User: My target is HNS binding protein: MAKTLKLNVSFPMSVVVNTETCKGLEVARAAAREAIKQGTTNGNKRDFMLNVFASDKTTEEVLEIIIRSGVRQLVREELTREMTNDETRATVGDIKVSFEDSSVLARSCDCNACFECKIARGGSDE

The starting design is a helical minibinder of 63 residues: SKKLLKEYKEGKKEVEADIKEAKKAYEASKGKSPSYHMEMKINLGGLYFERAFVEDLIMMEEQ

Here is the predicted structure of the unmutated complex.
Amino acid sequence: MAKTLKLNVSFPMSVVVNTETCKGLEVARAAAREAIKQGTTNGNKRDFMLNVFASDKTTEEVLEIIIRSGVRQLVREELTREMTNDETRATVGDIKVSFEDSSVLARSCDCNACFECKIARGGSDE
Amino acid sequence: SKKLLKEYKEGKKEVEADIKEAKKAYEASKGKSPSYHMEMKINLGGLYFERAFVEDLIMMEEQ
Repeated sequence: MAKTLKLNVSFPMSVVVNTETCKGLEVARAAAREAIKQGTTNGNKRDFMLNVFASDKTTEEVLEIIIRSGVRQLVREELTREMTNDETRATVGDIKVSFEDSSVLARSCDCNACFECKIARGGSDE
Repeated sequence: SKKLLKEYKEGKKEVEADIKEAKKAYEASKGKSPSYHMEMKINLGGLYFERAFVEDLIMMEEQ
């Protein structure tokens, strides 16, 4: 009798995006804005990437969407391919990706004693 | 907004329909020239990325 095993997997990941790629994204965003201005688009339903590039989101916000989307697509594809063979068939569901909040990295202390930590907690308690 | 969420969901459905067709083309390409097979693989991969992208937009709009 065949067996079905259901599992959840999570792991940390670090991605470094070099300066040249960041600059390339800025150029692509400018091009997207120009395409919208000139009306050379694909139509409402398929313009969602173009509209995100042209939006008022920060380049960091756009990078997070690109990276999350790319990781979800790549991991799903590679796991399905590598784990499916004559003996097994793998199905990969939605991949959950979250980013650590880089604006929080600057906190040097996370305790109950110091003024900065008390302010952070007090603000949320109020 | 509700209008934007509806547009994303409709766009996702279009991408999914294209993925169905691209899967067929990719499988059929396995017996063809290596350049054609690679082209079909790249096309399918692009559609998977497009789906993942709009899925992110839907999730962001629903929160």

Where does it sit?

Advisor: Binder Phe49, Phe53 and Leu57 cover a largely hydrophobic patch formed by target Phe48, Met49, Val52, Ile65 and Ile66. Around it, binder carboxylates pair with target Arg46, Arg68 and Arg72. All structures and binding outcomes here are computed, not measured.

User: Take that design as the template, meaning the best so far. Does changing the binder by E7K+L47I+F49H enhance binding?

Advisor: No, it reduces predicted binding, and no reliable pose emerges. Glu7 and Leu47 hardly engage the target, while Phe49 lies against target Met49 and Ile66. A smaller, more polar histidine may cover them poorly.

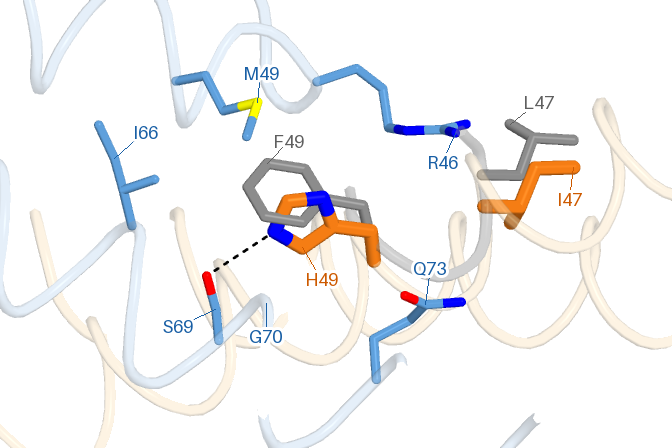
F49H and L47I near target Arg46, Met49 and Ile66, with old side chains gray, new ones orange and target residues blue. Only one of the repeated predictions is pictured each time, with dashes for its possible hydrogen bonds; only those that persist from model to model count as bonds in the text.

User: Where does E7R+V15M+L57M stand relative to the template?

Advisor: Far behind in the prediction, with its placement uncertain. Val15 and Leu57 both rest on target Phe48, and flexible methionines may fit there less snugly.

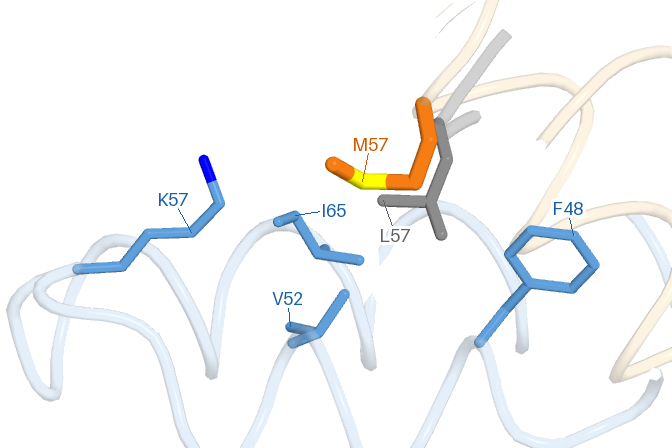
L57M beside target Phe48 and Val52.

User: Should E14K+F49M+A52F bind worse?

Advisor: Yes, much worse by prediction, with no dependable pose. Lys14 would put a positive charge by target Lys45, Met49 replaces the binder's ring, and Phe52 may crowd target Ser69 and Gln73. Any could contribute.

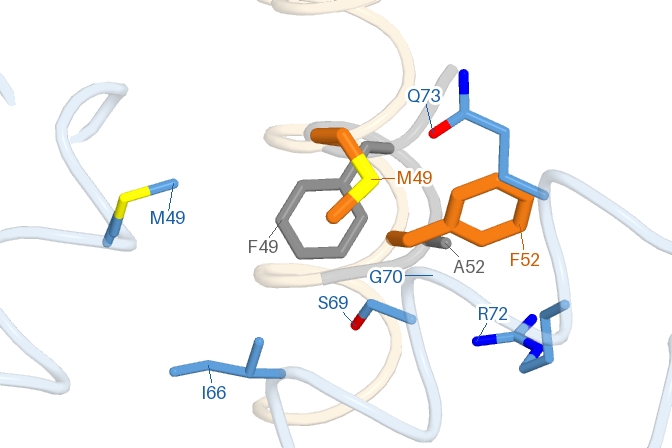
F49M and A52F near target Met49, Ser69 and Gln73.

User: Would E14N+L47F+M60L leave binding unaffected?

Advisor: No, predicted binding drops and the docking becomes uncertain. The changes remove a negative charge beside target Lys45, enlarge a marginal side chain and reshape the contact with target Ile65. Their effects cannot be separated.

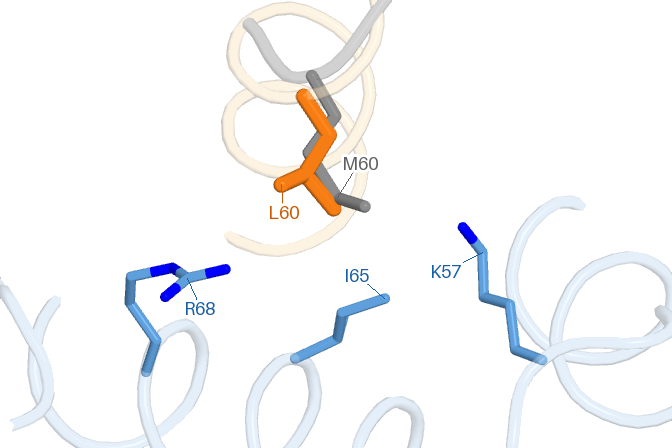
M60L beside target Ile65 and Arg68.

User: Does E7Q+G46K+D56E enhance binding?

Advisor: Yes, it enhances predicted binding and becomes the template. Asp56 pairs with target Arg68, whereas the longer Glu56 also reaches Arg72, a plausible gain even though binder Ala52 loses its backbone hydrogen bond to that arginine. Gln7 and Lys46 make no lasting contact, but lysine could stabilize the helix better than glycine.

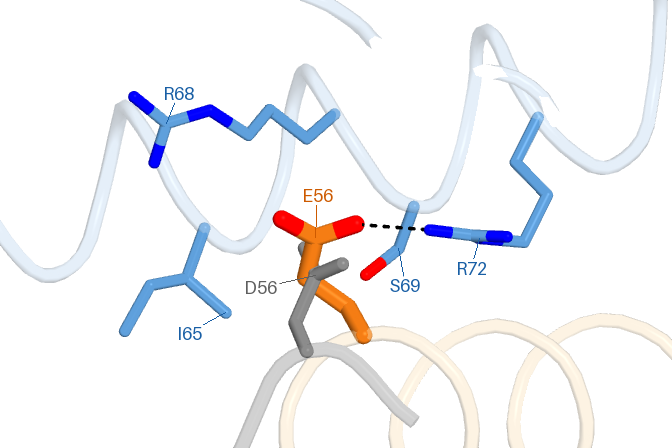
D56E with target Arg68 and Arg72.

User: Where does L4E+A25K+F53M stand?

Advisor: Far behind the new template, according to a prediction that cannot place it reliably. Leu4 and Ala25 lie off the interface, but Phe53 sits among target Phe48, Met49, Val52 and Ile65. This pose may depend on its ring.

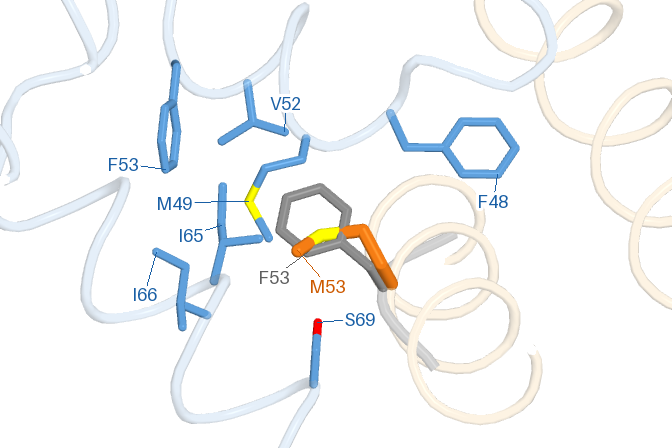
F53M among target Phe48, Met49, Val52 and Ile65.

User: Should E10L+V15A+E56F bind worse?

Advisor: Yes, it is expected to be much worse, and its pose is unresolved. It removes the carboxylates that pair with target Lys45, Arg68 and Arg72 and trims the side chain on target Phe48, probably costing both attraction and packing.

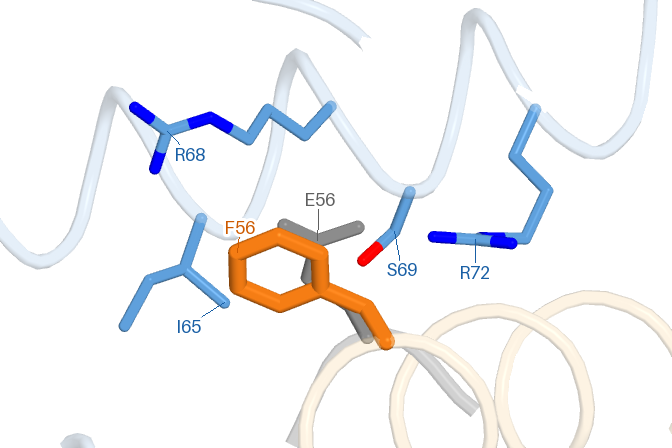
E56F near target Arg68 and Arg72, with the variant laid onto the earlier pose.

User: Would V15I+H37N+K41D leave binding unaffected?

Advisor: Yes, essentially unaffected in the prediction, so the template stays. Ile15 keeps Val15's contact with target Arg46 but loses Phe48. Binder positions 37 and 41 have no steady partner before or after.

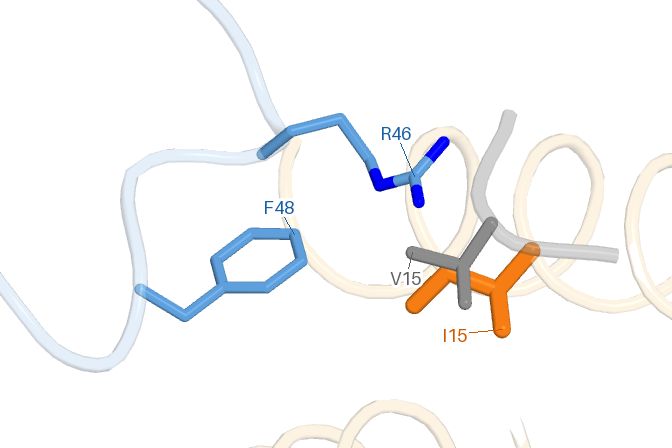
V15I beside target Arg46 and Phe48.

User: Does F49H+A52R+L57V enhance binding?

Advisor: No, predicted binding falls sharply, leaving no trustworthy pose. Arg52 would bring bulk and like charge to target Arg72, while His49 and Val57 offer less hydrophobic surface to target Met49, Phe48 and Val52.

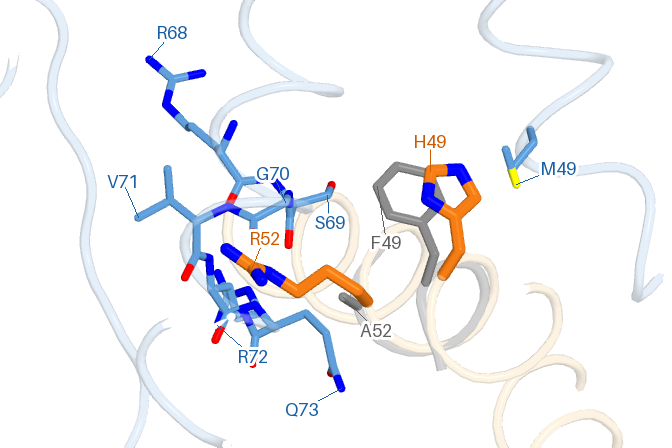
F49H and A52R near target Met49, Ser69 and Arg72, with the variant laid onto the earlier pose.

User: Where does L4E+K41D+F49D stand?

Advisor: Ahead in the prediction, so it becomes the template. The binder shifts: where Phe49 lay on target Met49, Ser69 and Gly70, Asp49 forms a salt bridge with target Arg76. Binder Met38 gains target Arg81 and Thr84, while binder Phe53 leaves Val52. Glu4 and Asp41 only graze the target, so the new charge pair may be what favors this pose, though no variant isolates it.

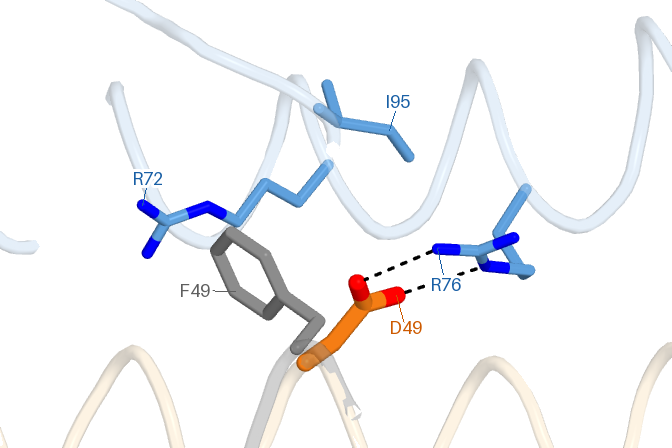
F49D near target Arg72 and Arg76, with the old binder laid onto the new pose.

User: Should D49Y+R51E bind worse?

Advisor: Yes, far worse by prediction. Tyr49 settles on target Met49, Ser69 and Gly70, much as phenylalanine did, and binder Met38 loses its new contacts. Glu51 takes over target Arg76, which suggests that pairing with this arginine is not enough without the shifted pose.

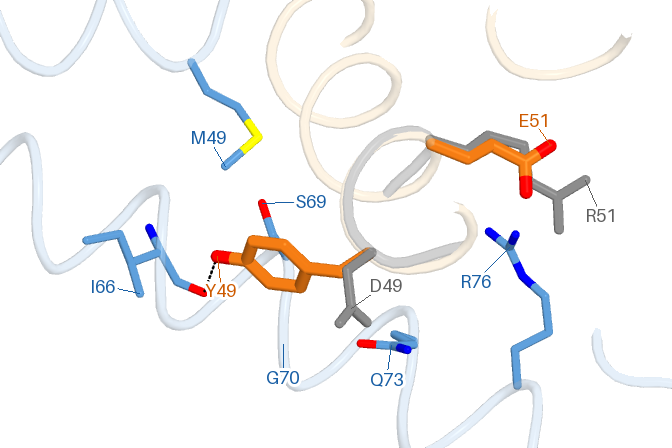
D49Y and R51E near target Met49, Ser69 and Arg76, with the old binder laid onto the new pose.

User: Would G45S+L47S+V54Y leave binding unaffected?

Advisor: No, computed binding drops steeply and no clear pose remains. Gly45 and Leu47 only brush the target, whereas Val54 rests on target Phe48, where tyrosine may be too large. Ser47 could also weaken the binder's own packing.

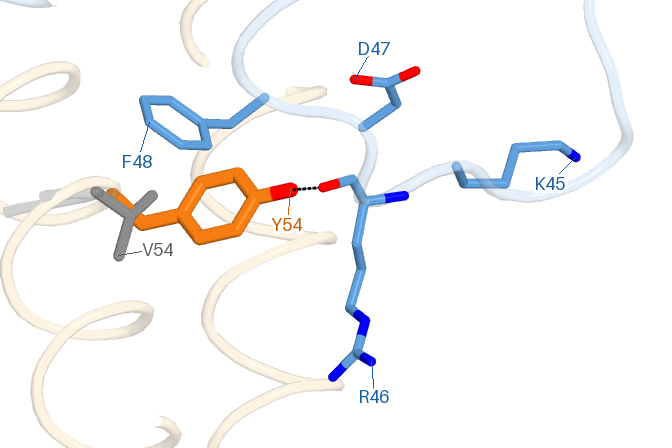
V54Y beside target Arg46 and Phe48.

User: Does V15Y+D41S+G45W enhance binding?

Advisor: No, it reduces predicted binding. Trp45 gains contact with target Arg76 and Gly93, but position 15 loses target Phe48, binder Glu50 loses its salt bridge to Arg46, and binder Met38 leaves Arg81. Ser41 stays marginal. The added bulk may unsettle the fit.

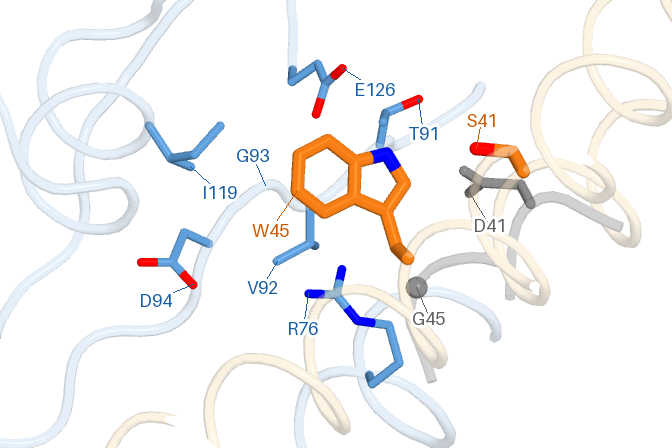
G45W and D41S near target Arg76, Thr91 and Gly93.

User: Where does D41E+G45L+K46I stand?

Advisor: Behind the template in predicted binding. Glu41 reaches target Arg89 and Leu45 meets Arg76, but Ile46 gives up the salt bridge that Lys46 makes with target Glu77 in the shifted pose. Binder Met38 and Ile42 also lose target Arg81, and these losses apparently outweigh the gains.

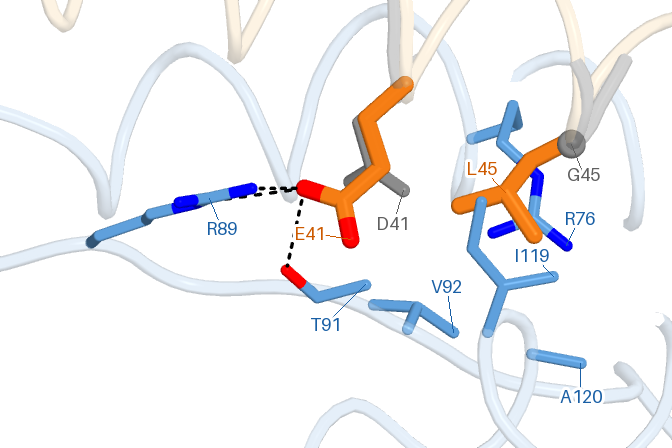
D41E and G45L near target Arg76 and Arg89, with the old binder laid onto the new pose.

User: Should Y8M+M38I+E39F bind worse?

Advisor: Yes, it is predicted to be worse, and each change gives something up. Met8 only skims target Phe48 and Asn51, which Tyr8 covers. Ile38 keeps target Thr84 but loses Arg81, and Phe39 cannot replace Glu39's salt bridge to that arginine.

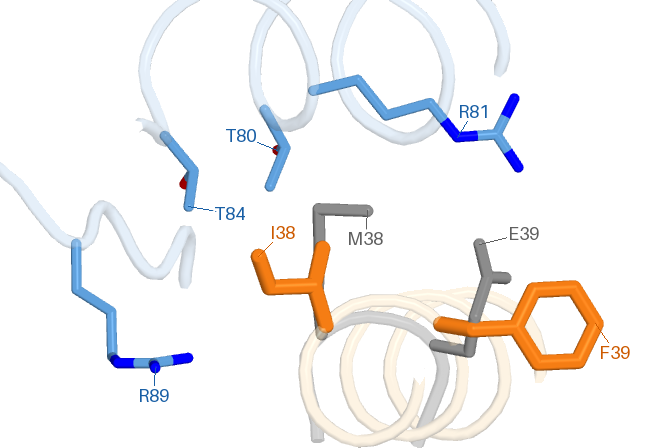
M38I and E39F near target Arg81 and Thr84.

User: Would H37N+F53M leave binding unaffected?

Advisor: No, predicted binding rises, making this the template. His37 leans on target Arg89, whereas Asn37 hydrogen-bonds to it, and binder Asp41 now forms a salt bridge there too. Met53 keeps target Met49 but loses Phe48 and Ile65. Both changes appeared in earlier steps that brought no gain, with other partners and before the shift. Arg89 may now be within reach and the ring less necessary, but neither change can take sole credit.

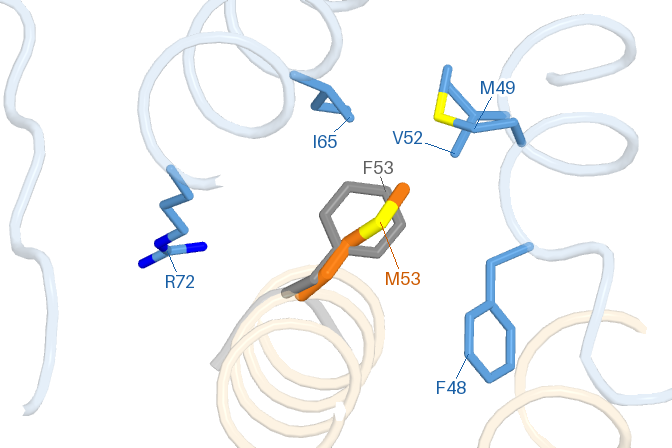
F53M near target Phe48, Met49 and Ile65.

User: Does E56Y+M60I+E62R enhance binding?

Advisor: No, it greatly reduces predicted binding. Tyr56 touches target Arg68 but lacks Glu56's salt bridges to Arg68 and Arg72, the likeliest cost. Ile60 keeps target Ile65 while trading Lys57 for Val104, and Arg62 finds no partner.

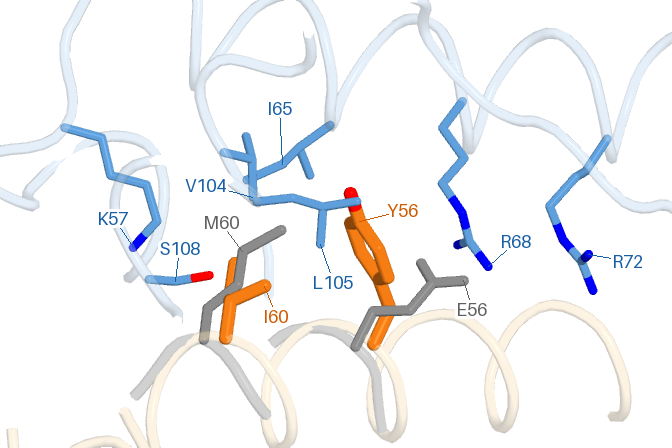
M60I and E56Y near target Ile65, Arg68 and Arg72.

User: Where does D18T+D41Q+D49S stand?

Advisor: Far behind in the prediction, with no convincing pose. The three aspartates pair with target Arg46, Arg89 and Arg76 respectively, and neutral replacements probably cannot hold such a basic surface.

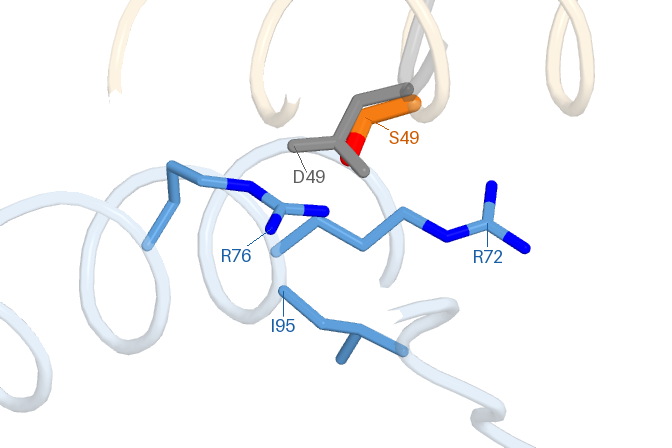
D49S near target Arg72 and Arg76, with the variant laid onto the earlier pose.

User: Which design is best overall?

Advisor: The template carrying E7Q+G46K+D56E, L4E+K41D+F49D and H37N+F53M: SKKELKQYKEGKKEVEADIKEAKKAYEASKGKSPSYNMEMDINLGKLYDERAMVEELIMMEEQ

It is predicted to bind far better than the start, with a confidently modelled interface.

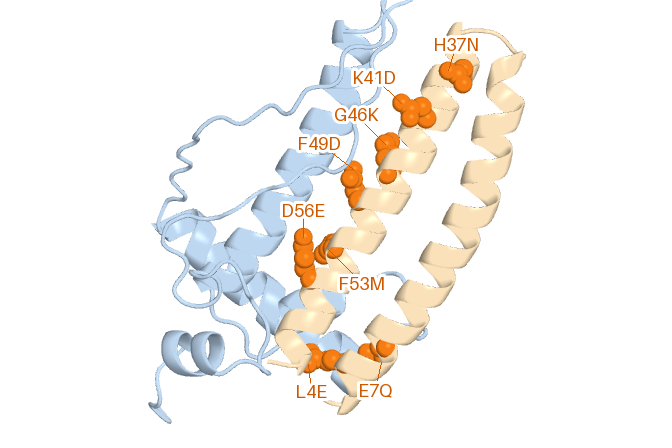
The final complex, with the target pale blue, the binder pale orange and side chains that differ from the start as orange spheres.

User: What does this target want from a binder?

Advisor: The predictions favor carboxylates facing its arginines: binder Asp18 and Glu50 for Arg46, Glu39 for Arg81, Asp41 for Arg89, Asp49 for Arg76, and Glu56 for Arg68 and Arg72. Binder Asn37 adds a hydrogen bond to Arg89, and binder Lys46 complements target Glu77.

They also favor fitted hydrophobic packing: binder Tyr8, Val15, Val54 and Leu57 around target Phe48, Met53 on target Met49, Met60 on Ile65, and Met38 and Ile42 against Thr80 and Arg81.

They disfavor neutralizing the paired charges, putting aromatics at binder positions 49 or 56 once the pose has shifted, and adding bulk at 45, 52 or 54. Since the changes come in groups, these preferences are inferences about individual positions.